Nanobody variants against a sigma-70 region 2 domain protein

The target was the RNA polymerase sigma-70 region 2 domain-containing protein from Telmatocola sphagniphila.

Target sequence: MLIPMTVPVSIPVLSLEARQQAFVTILPLLETKARFALRDLASPHDREDAVAEVVALAWEHFRQSRPLPASRFIQQIPLFIATVRQRLSSCPV

Starting nanobody, numbered sequentially along the chain: EVQLVESGGGVVQPGGSLRLSCVASRIPFRLSIMAWYRQTPGNQRDWLATISSSGTTDYADSVKGRFTVSRDNAKNTVYLQMNSLRPEDTALYYCRDIIRNYWGQGTLVTVSS

The predicted pose of the binder on its target:
């Protein structure tokens, strides 16, 4: 029996490229919110690395196959920031 | 400031292969999302491939099966392996840091008999 829902051709090139472009459009807002939320970090280099990690984590979630309105995705930004903060707290040096 | 430098372009016969490199500096490359584009005169830049920070790859249908994107985080370098090249692949090839929206200057690939 065929199992069509497990076939990995589920995302057309146009659809994926469109999601990449949509992410680029929201990227300035994401970075602004992350920089503000993480401004309490003492080292400017650590702060920029943490912001980059927030953006990378957001990208991995944004590329999922289902369309997602930008407004709904923006509501998830605090979750990504909290995840990065938890990682920093778990590895205090 | 971020700097992306592509290399490896050149002249090759149809059916041949080339490997492009893009060396990045002044970014947290391990966490970057890198992509390859190409452009012919008078046209927009066309997306070809993307590689995520975790190594997940995505390809445009026009190059899938012929091109392979990869990364070496120790060298801050992203690669594009191009096989079975055709005259239609003749273009200026760019790498891009999607997160910071930086572009390299491009490397020219010419496929001709």
């Amino acid at each position: 029996m065929l199992i069509p829902m497990t076939v990995p051709v589920s995302i057309p090139v146009l659809s994926l490229e469109a999601r990449q472009q949509a992410f680029v459009t929201i990227l300035p807002l994401l970075e602004t919110k992350a920089r503000f939320a993480l401004r309490d970090l003492a080292s400017p280099h650590d702060r920029e690395d943490a912001v980059a990690e927030v953006v990378a984590l957001a990208w991995e979630h944004f590329r999922q196959s289902r369309p997602l309105p930008a407004s709904r995705f923006i509501q998830q930004i605090p979750l990504f920031i909290a995840t990065v903060r938890q990682r920093l707290s778990s590895c205090p040096v | 400031e971020v700097q992306l430098v592509e290399s490896g372009g050149g002249v090759v016969q149809p059916g041949g292969s080339l490997r492009l490199s893009c060396v990045a500096s002044r970014i947290p490359f391990r966490l970057s999302i890198m992509a390859w584009y190409r452009q012919t005169p008078g046209n927009q830049r066309d997306w070809l491939a993307t590689i995520s920070s975790s190594g997940t790859t995505d390809y445009a249908d026009s190059v899938k099966g012929r091109f392979t994107v990869s990364r070496d985080n120790a060298k801050n370098t992203v690669y594009l392996q191009m096989n079975s090249l055709r005259p239609e692949d003749t273009a200026l090839y760019y790498c891009r840091d999607i997160i910071r929206n930086y572009w390299g200057q491009g490397t020219l690939v010419t496929v001709s008999s």

Every structure and outcome here reflects how a prediction model saw the interface, and none was measured in a lab.

1. The first variant was S53W+D58L+R96Y, with two changes in the binder's CDR2 and one in CDR3. The starting design had no reliable placement on the target, so the old residues had no known partners. Put simply, these changes were predicted to make the binder stick less tightly. The variant could not be placed reliably either, leaving no contacts to explain the drop. The start remained the working design.

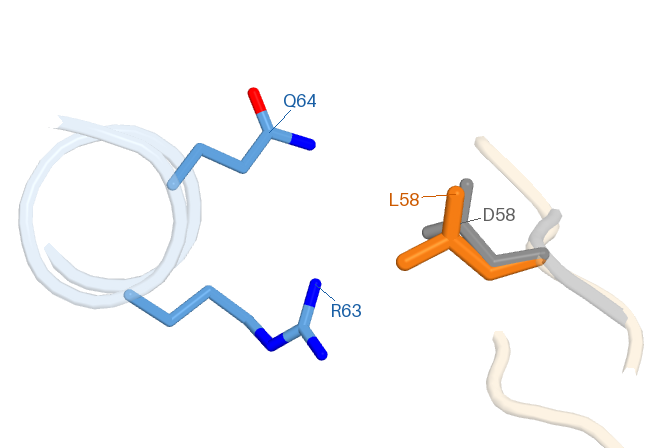
D58L near target R63 and Q64, with the old binder laid onto the new pose, the old side chain in gray, the new one in orange and target residues in blue. Only one of the repeated predictions is pictured each time, with dashes for its possible hydrogen bonds; some don't hold up in repeat predictions, and the text doesn't count them.

2. R96Y+I99M+R100F was built from the working design and changed three CDR3 residues, again with no known partners. Toward the target, it was the weaker binder in the prediction. Trading two arginines for aromatics made the loop greasier but yielded no dependable binding mode, so the cause stayed unclear.

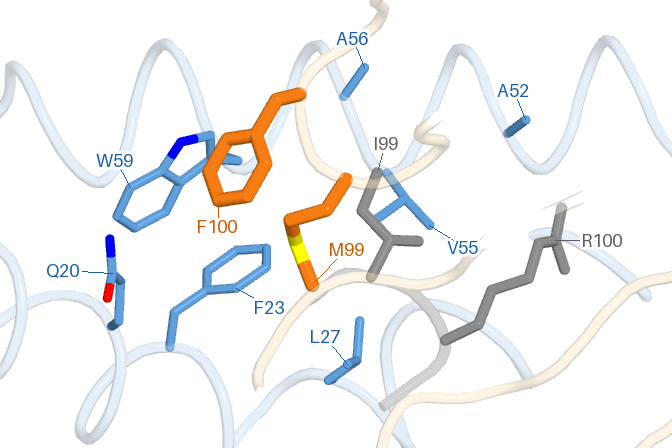
I99M and R100F with target residues including F23, L27, V55 and W59.

3. I33M+I99R replaced isoleucines in CDR1 and CDR3, neither with established contacts. Here the predicted binding verdict was strongly favorable, and this became the working design. The binder now had a well-defined position, with M33 against target F23 and W59. R99 lay along target E31, A52 and V55 and formed a salt bridge with E31, despite the like charge of target R35 nearby. Arginine probably suited this spot because its stem can cover nonpolar residues while its tip reaches an acid, though M33 may have shared the credit.

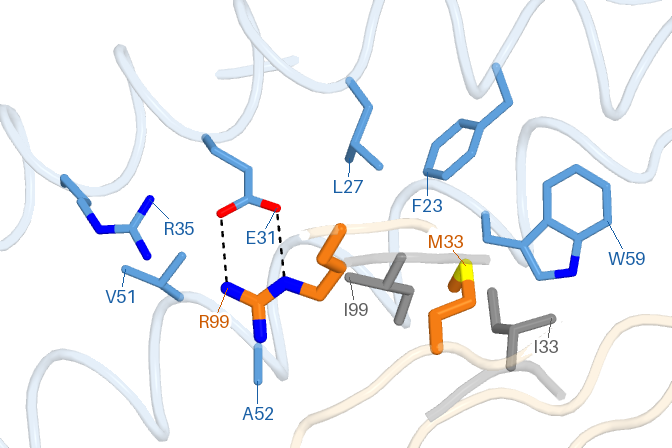
I99R and I33M with target residues including F23, E31, R35 and W59.

4. T56S+R99I shortened a CDR2 threonine that grazed target E60 and R63, and removed the arginine paired with target E31. With this variant, binding was expected to fall far below that of the working design. The binder lost its defined position even though M33 remained. Isoleucine cannot form a salt bridge, so R99I was the likelier cause, although it was not tested apart from T56S.

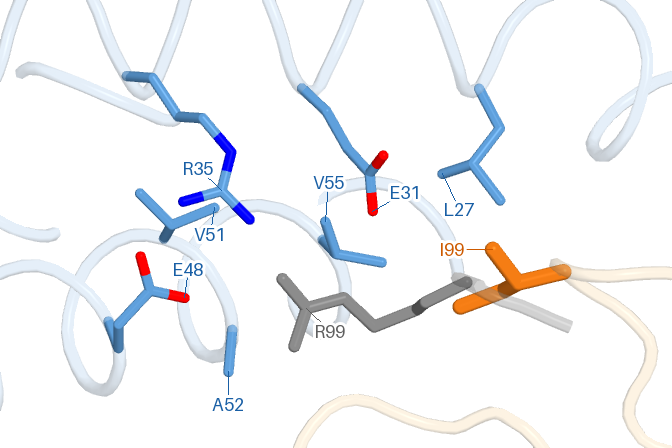
R99I with target residues including E31, R35, A52 and V55.

5. L31S+S53Q changed a CDR1 leucine that rested on target E48, D49 and A52, and a CDR2 serine with no consistent partner. The mutant was predicted to bind much less avidly than the working design. S31 only brushed target A52, while Q53 donated a hydrogen bond to that residue's backbone. Either the lost leucine contact or the larger side chain at 53 could have been responsible.

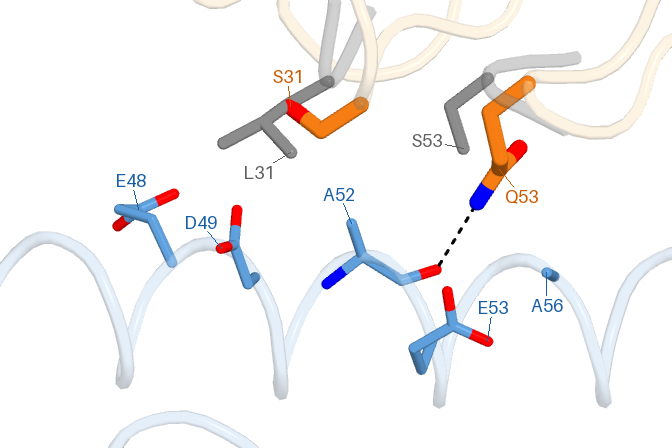
L31S and S53Q with target E48, D49, A52, E53 and A56.

6. L31S+T57I took the same leucine off target E48, D49 and A52, this time alongside a change to a CDR2 threonine at the edge of target R63. In short, the binder was predicted to stick about as well as before, and the working design was kept. S31 lay against target E48 and hydrogen-bonded to it, while I57 stayed marginal. Binder T56 gained a hydrogen bond to target E60, and binder R100 a salt bridge to target E48. These polar contacts may have made up for the leucine. Since serine could be tolerated at 31, S53Q became the stronger suspect in variant 5.

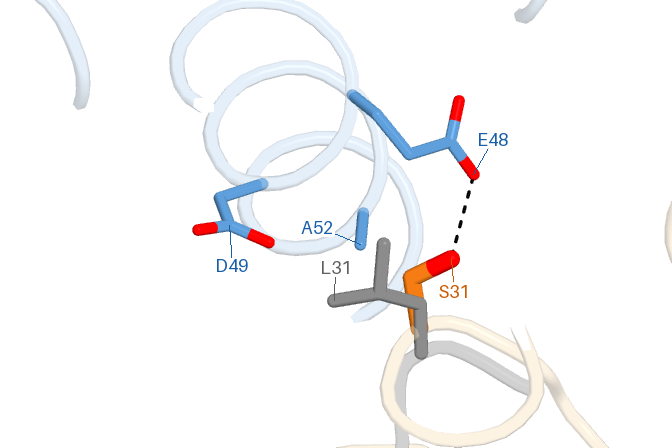
L31S with target E48, D49 and A52.

7. L31V+S53G shrank both the leucine on target E48, D49 and A52 and the unengaged serine. It came out as a much weaker predicted binder than the working design. V31 kept only target A52, and G53 found no partner. Valine offers neither leucine's reach nor serine's hydrogen bonding, and glycine may have loosened CDR2, but the two effects could not be separated.

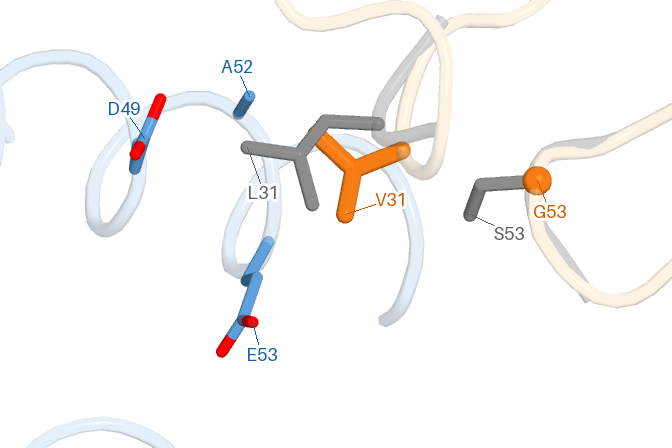
L31V and S53G with target D49, A52 and E53, the old binder laid onto the new pose.

8. Next came Y59L+R96Y+I98S. In CDR2, Y59 skimmed target L16, while in CDR3, R96 lightly touched target V24 and I98 sat firmly against it. The computed verdict on binding was strongly unfavorable. The variant could no longer be placed with confidence. Losing the nonpolar contact between binder I98 and target V24 was one plausible reason, though either of the other changes could have contributed.

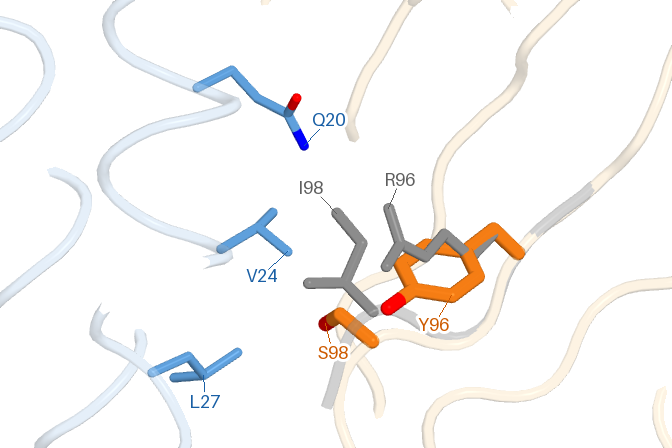
I98S and R96Y with target Q20, V24 and L27, the variant laid onto the earlier design's pose.

9. L31Y+Y59V put a ring in place of the leucine on target E48, D49 and A52, and trimmed the tyrosine beside target L16. Binding was expected to decrease relative to the working design. Y31 kept target D49 and A52 but not E48, and V59 remained peripheral. Binder T56 gained a hydrogen bond to target E60, and the backbone of binder T57 one to target R63. However, binder D58 lost its hydrogen bond to target W59 and its packing against R63, and binder R99 no longer lay against target E31. The binder seemed to have shifted, giving up more than it gained.

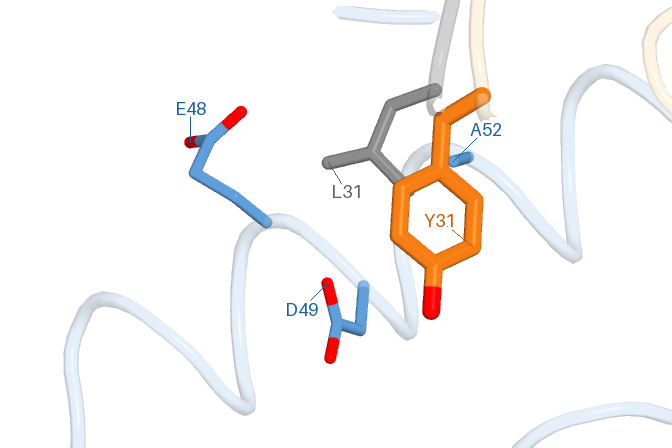
L31Y with target E48, D49 and A52.

10. R30S+L31F altered two CDR1 neighbors, the arginine salt-bridged to target D49 and the leucine on target E48, D49 and A52. This mutant was modelled as binding far less avidly than the working design. No trustworthy placement remained. Removing a positive charge from beside this acidic patch was a reasonable explanation, but the added ring might also have interfered.

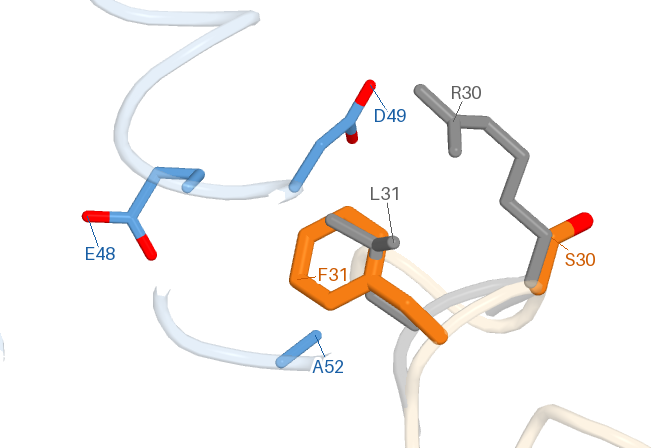
L31F and R30S with target E48, D49 and A52, the variant laid onto the earlier design's pose.

11. T50N+T56Q changed two CDR2 threonines, with T50 just reaching target Q20 and T56 grazing target E60 and R63. Put simply, the pair was predicted to make the binder stick more tightly, and it was carried into the working design. N50 hydrogen-bonded to target Q20, and Q56 settled against target R63. Both amides reach farther than threonine, which probably turned glancing contacts into useful ones, though their separate contributions were unknown.

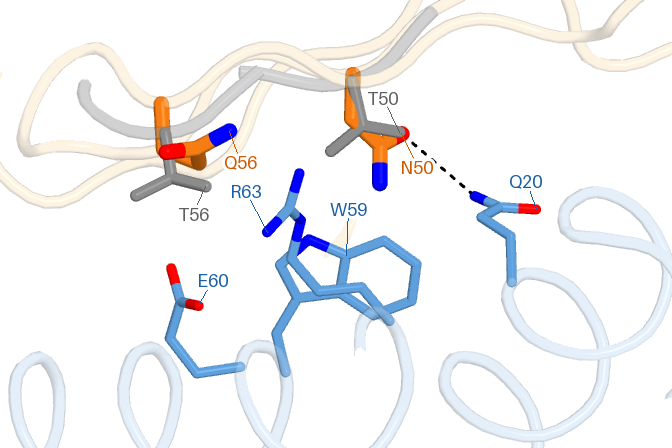
T56Q and T50N with target Q20, W59, E60 and R63.

12. L31F+Q56M was built from the new working design, replacing the leucine on target E48, D49 and A52 and the glutamine against target R63. It was the weaker binder of the two by prediction. F31 kept the leucine's partners and added target H45, and M56 still lay against R63. Binder R99 gained a salt bridge to target E48 but left A52. The contacts did not clearly explain the decline. Still, F31 was compatible with a defined complex here, which pointed toward R30S as the larger problem in variant 10.

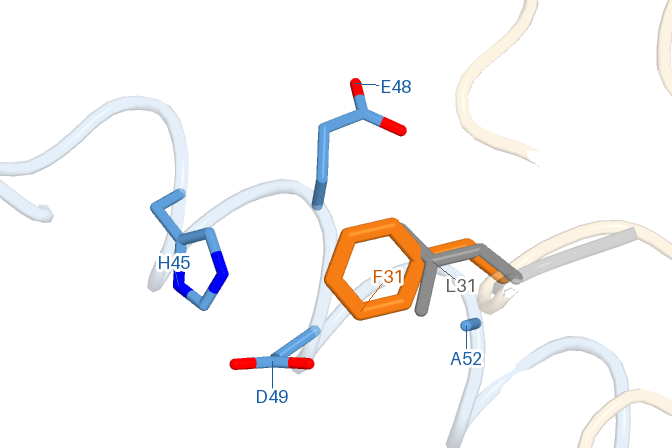
L31F with target H45, E48, D49 and A52.

13. L31I+R99M swapped the leucine on target E48, D49 and A52 for its isomer, and replaced the arginine that spanned target E31, A52 and V55. The predicted effect on binding was heavily unfavorable. I31 kept all the leucine's partners, whereas M99 held A52 and V55 but lost E31. Binder M33 also came away from target F23, and binder D58 stopped packing against target R63. Methionine mimics arginine's stem without its charge, so the missing salt bridge was the likeliest cause.

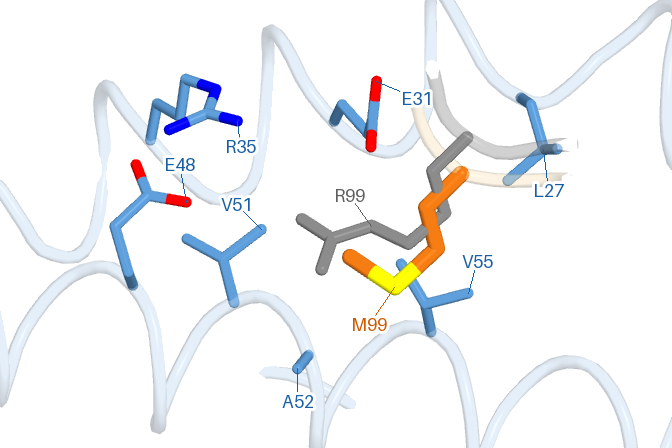
R99M with target residues including E31, R35, A52 and V55.

14. Q56N+I98M shortened the glutamine against target R63 and replaced an isoleucine that, in this working design, only skirted target Q20, V24 and L27. Binding was expected to drop below that of the working design. N56 hydrogen-bonded to target E60 instead of lying against R63, and M98 met target F23. The new contacts may have been worth less than the old ones, but neither change could be blamed alone.

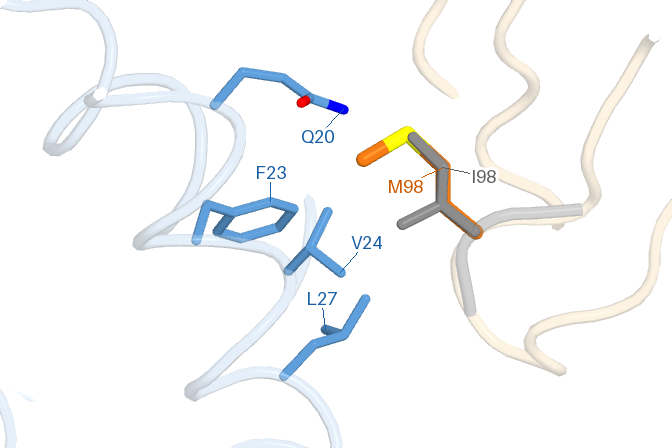
I98M with target Q20, F23, V24 and L27.

15. M33W+R99W put tryptophan in place of both the methionine on target F23 and W59 and the arginine bridging to target E31. The mutant was predicted to bind much less avidly than the working design. Its position on the target became uncertain. Tryptophan cannot pair charges with E31, and two such large rings may also have crowded the interface.

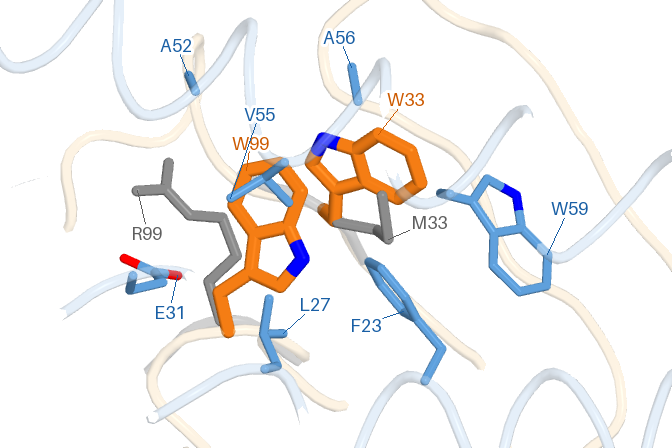
R99W and M33W with target residues including F23, E31, V55 and W59, the variant laid onto the earlier design's pose.

16. In M33F+S54R+Y59E, the outgoing residues were the methionine on target F23 and W59, a CDR2 serine without a steady partner, and the tyrosine skimming target L16. Simply put, the binder was predicted to stick more tightly, and all three changes entered the working design. F33 met the same aromatic pair, while R54 formed a salt bridge with target E53 and lay across A56. E59 stayed at the margin. Binder D61 gained a backbone hydrogen bond with target E17, and binder I98 closed onto target V24. The added charge pair and ring-to-ring packing were plausible sources of the gain, though neither was isolated.

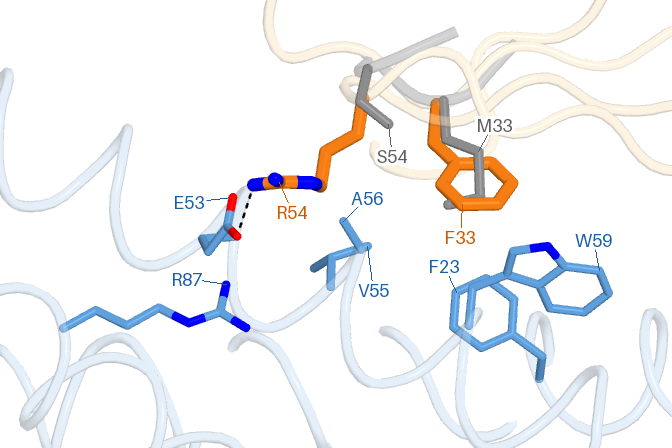
M33F and S54R with target residues including F23, E53, A56 and W59.

17. F33I+S53N was made from that working design, where F33 contacted target F23 and W59, and S53 brushed target A52 and A56. Toward the target, it was the weaker predicted binder. I33 kept F23 but lost W59, and N53 made only faint contact with target A52, E53 and A56. Binder N50 lost its hydrogen bond to target Q20, and binder R100 came close to the like-charged target R35. Isoleucine was probably too short to span both rings, although N53 may also have cost something.

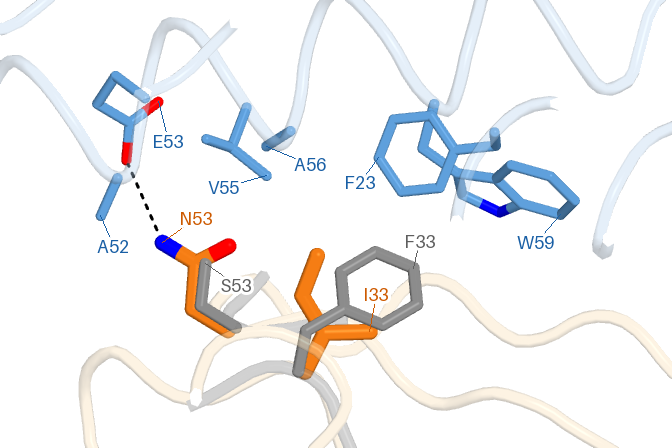
F33I and S53N with target residues including F23, A52, A56 and W59.

18. E59Y+R99I restored two starting residues, replacing the glutamate at the fringe of target L16 and the arginine on target E31, A52 and V55. The modelled binding verdict was strongly unfavorable. Y59 hardly engaged L16, and I99 lay against target L27 and V55 with no salt bridge. Binder I98 slipped off target V24, and binder R100 approached target R35. Since Y59 had been tolerated in earlier working designs, the result again implicated the loss of R99.

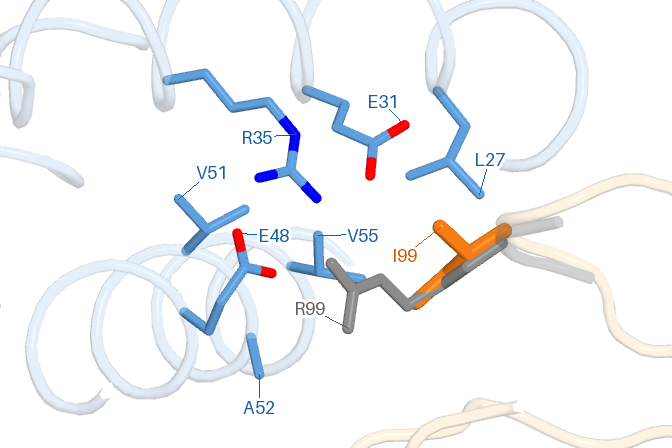
R99I with target residues including L27, E31, R35 and V55.

19. R54S+D58I removed two CDR2 charges. R54 had paired with target E53 and covered A56, while D58 lay against target W59 and R63, hydrogen-bonding to the first and salt-bridging to the second. Binding was expected to decrease sharply relative to the working design. S54 had no lasting contact, and I58 touched target L16 and W59. Binder N50 gained contact with target W59, and binder Q56 a hydrogen bond to target E60, but binder A60 and D61 lost their contacts with target E17. The gains apparently could not replace the lost salt bridges. Earlier working designs had managed with S54, so D58I probably contributed to a fall this large.

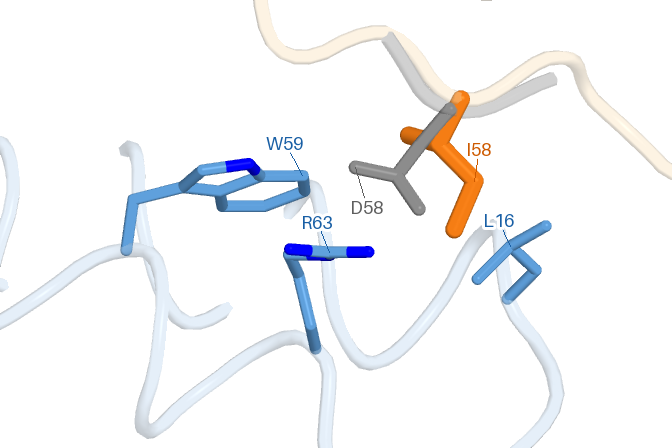
D58I with target L16, W59 and R63.

The best design overall was variant 16, which differed from the start by I33F+T50N+S54R+T56Q+Y59E+I99R. It had a confidently modelled interface and was predicted to bind far better than the starting nanobody.

Final sequence: EVQLVESGGGVVQPGGSLRLSCVASRIPFRLSFMAWYRQTPGNQRDWLANISSRGQTDEADSVKGRFTVSRDNAKNTVYLQMNSLRPEDTALYYCRDIRRNYWGQGTLVTVSS

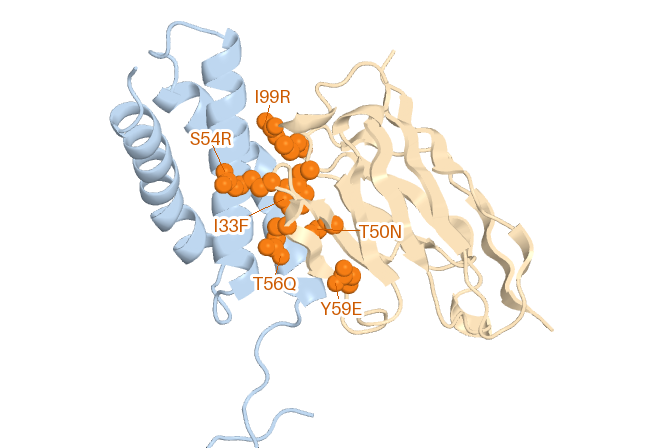
The whole final complex, with the target in pale blue, the binder in pale orange and the side chains that differ from the start as orange spheres.

On this helical target surface, the predictions favored nonpolar packing supported by matched charges. The best-supported preference was arginine at binder position 99, reaching over target A52 and V55 to E31, since every variant that removed it fared far worse. The other salt bridges joined binder R30 to target D49, binder R54 to target E53, and binder D58 to target R63.

For packing, the predictions favored phenylalanine or methionine at binder position 33 against target F23 and W59, isoleucine at 98 against target V24, and leucine at 31, although serine was tolerated there once. Amides suited binder positions 50 and 56, with asparagine hydrogen-bonding to target Q20 and glutamine lying against target R63. The binder's framework also took part, with Y37 hydrogen-bonding to target Q20, W47 covering target L16, E17 and Q20, and A60 and D61 meeting target E17.

The predictions disfavored replacing the salt-bridging residues with neutral ones, putting aromatic rings at binder position 31, and changing binder S53. Because changes always came in groups, each of these preferences remained an inference from combinations.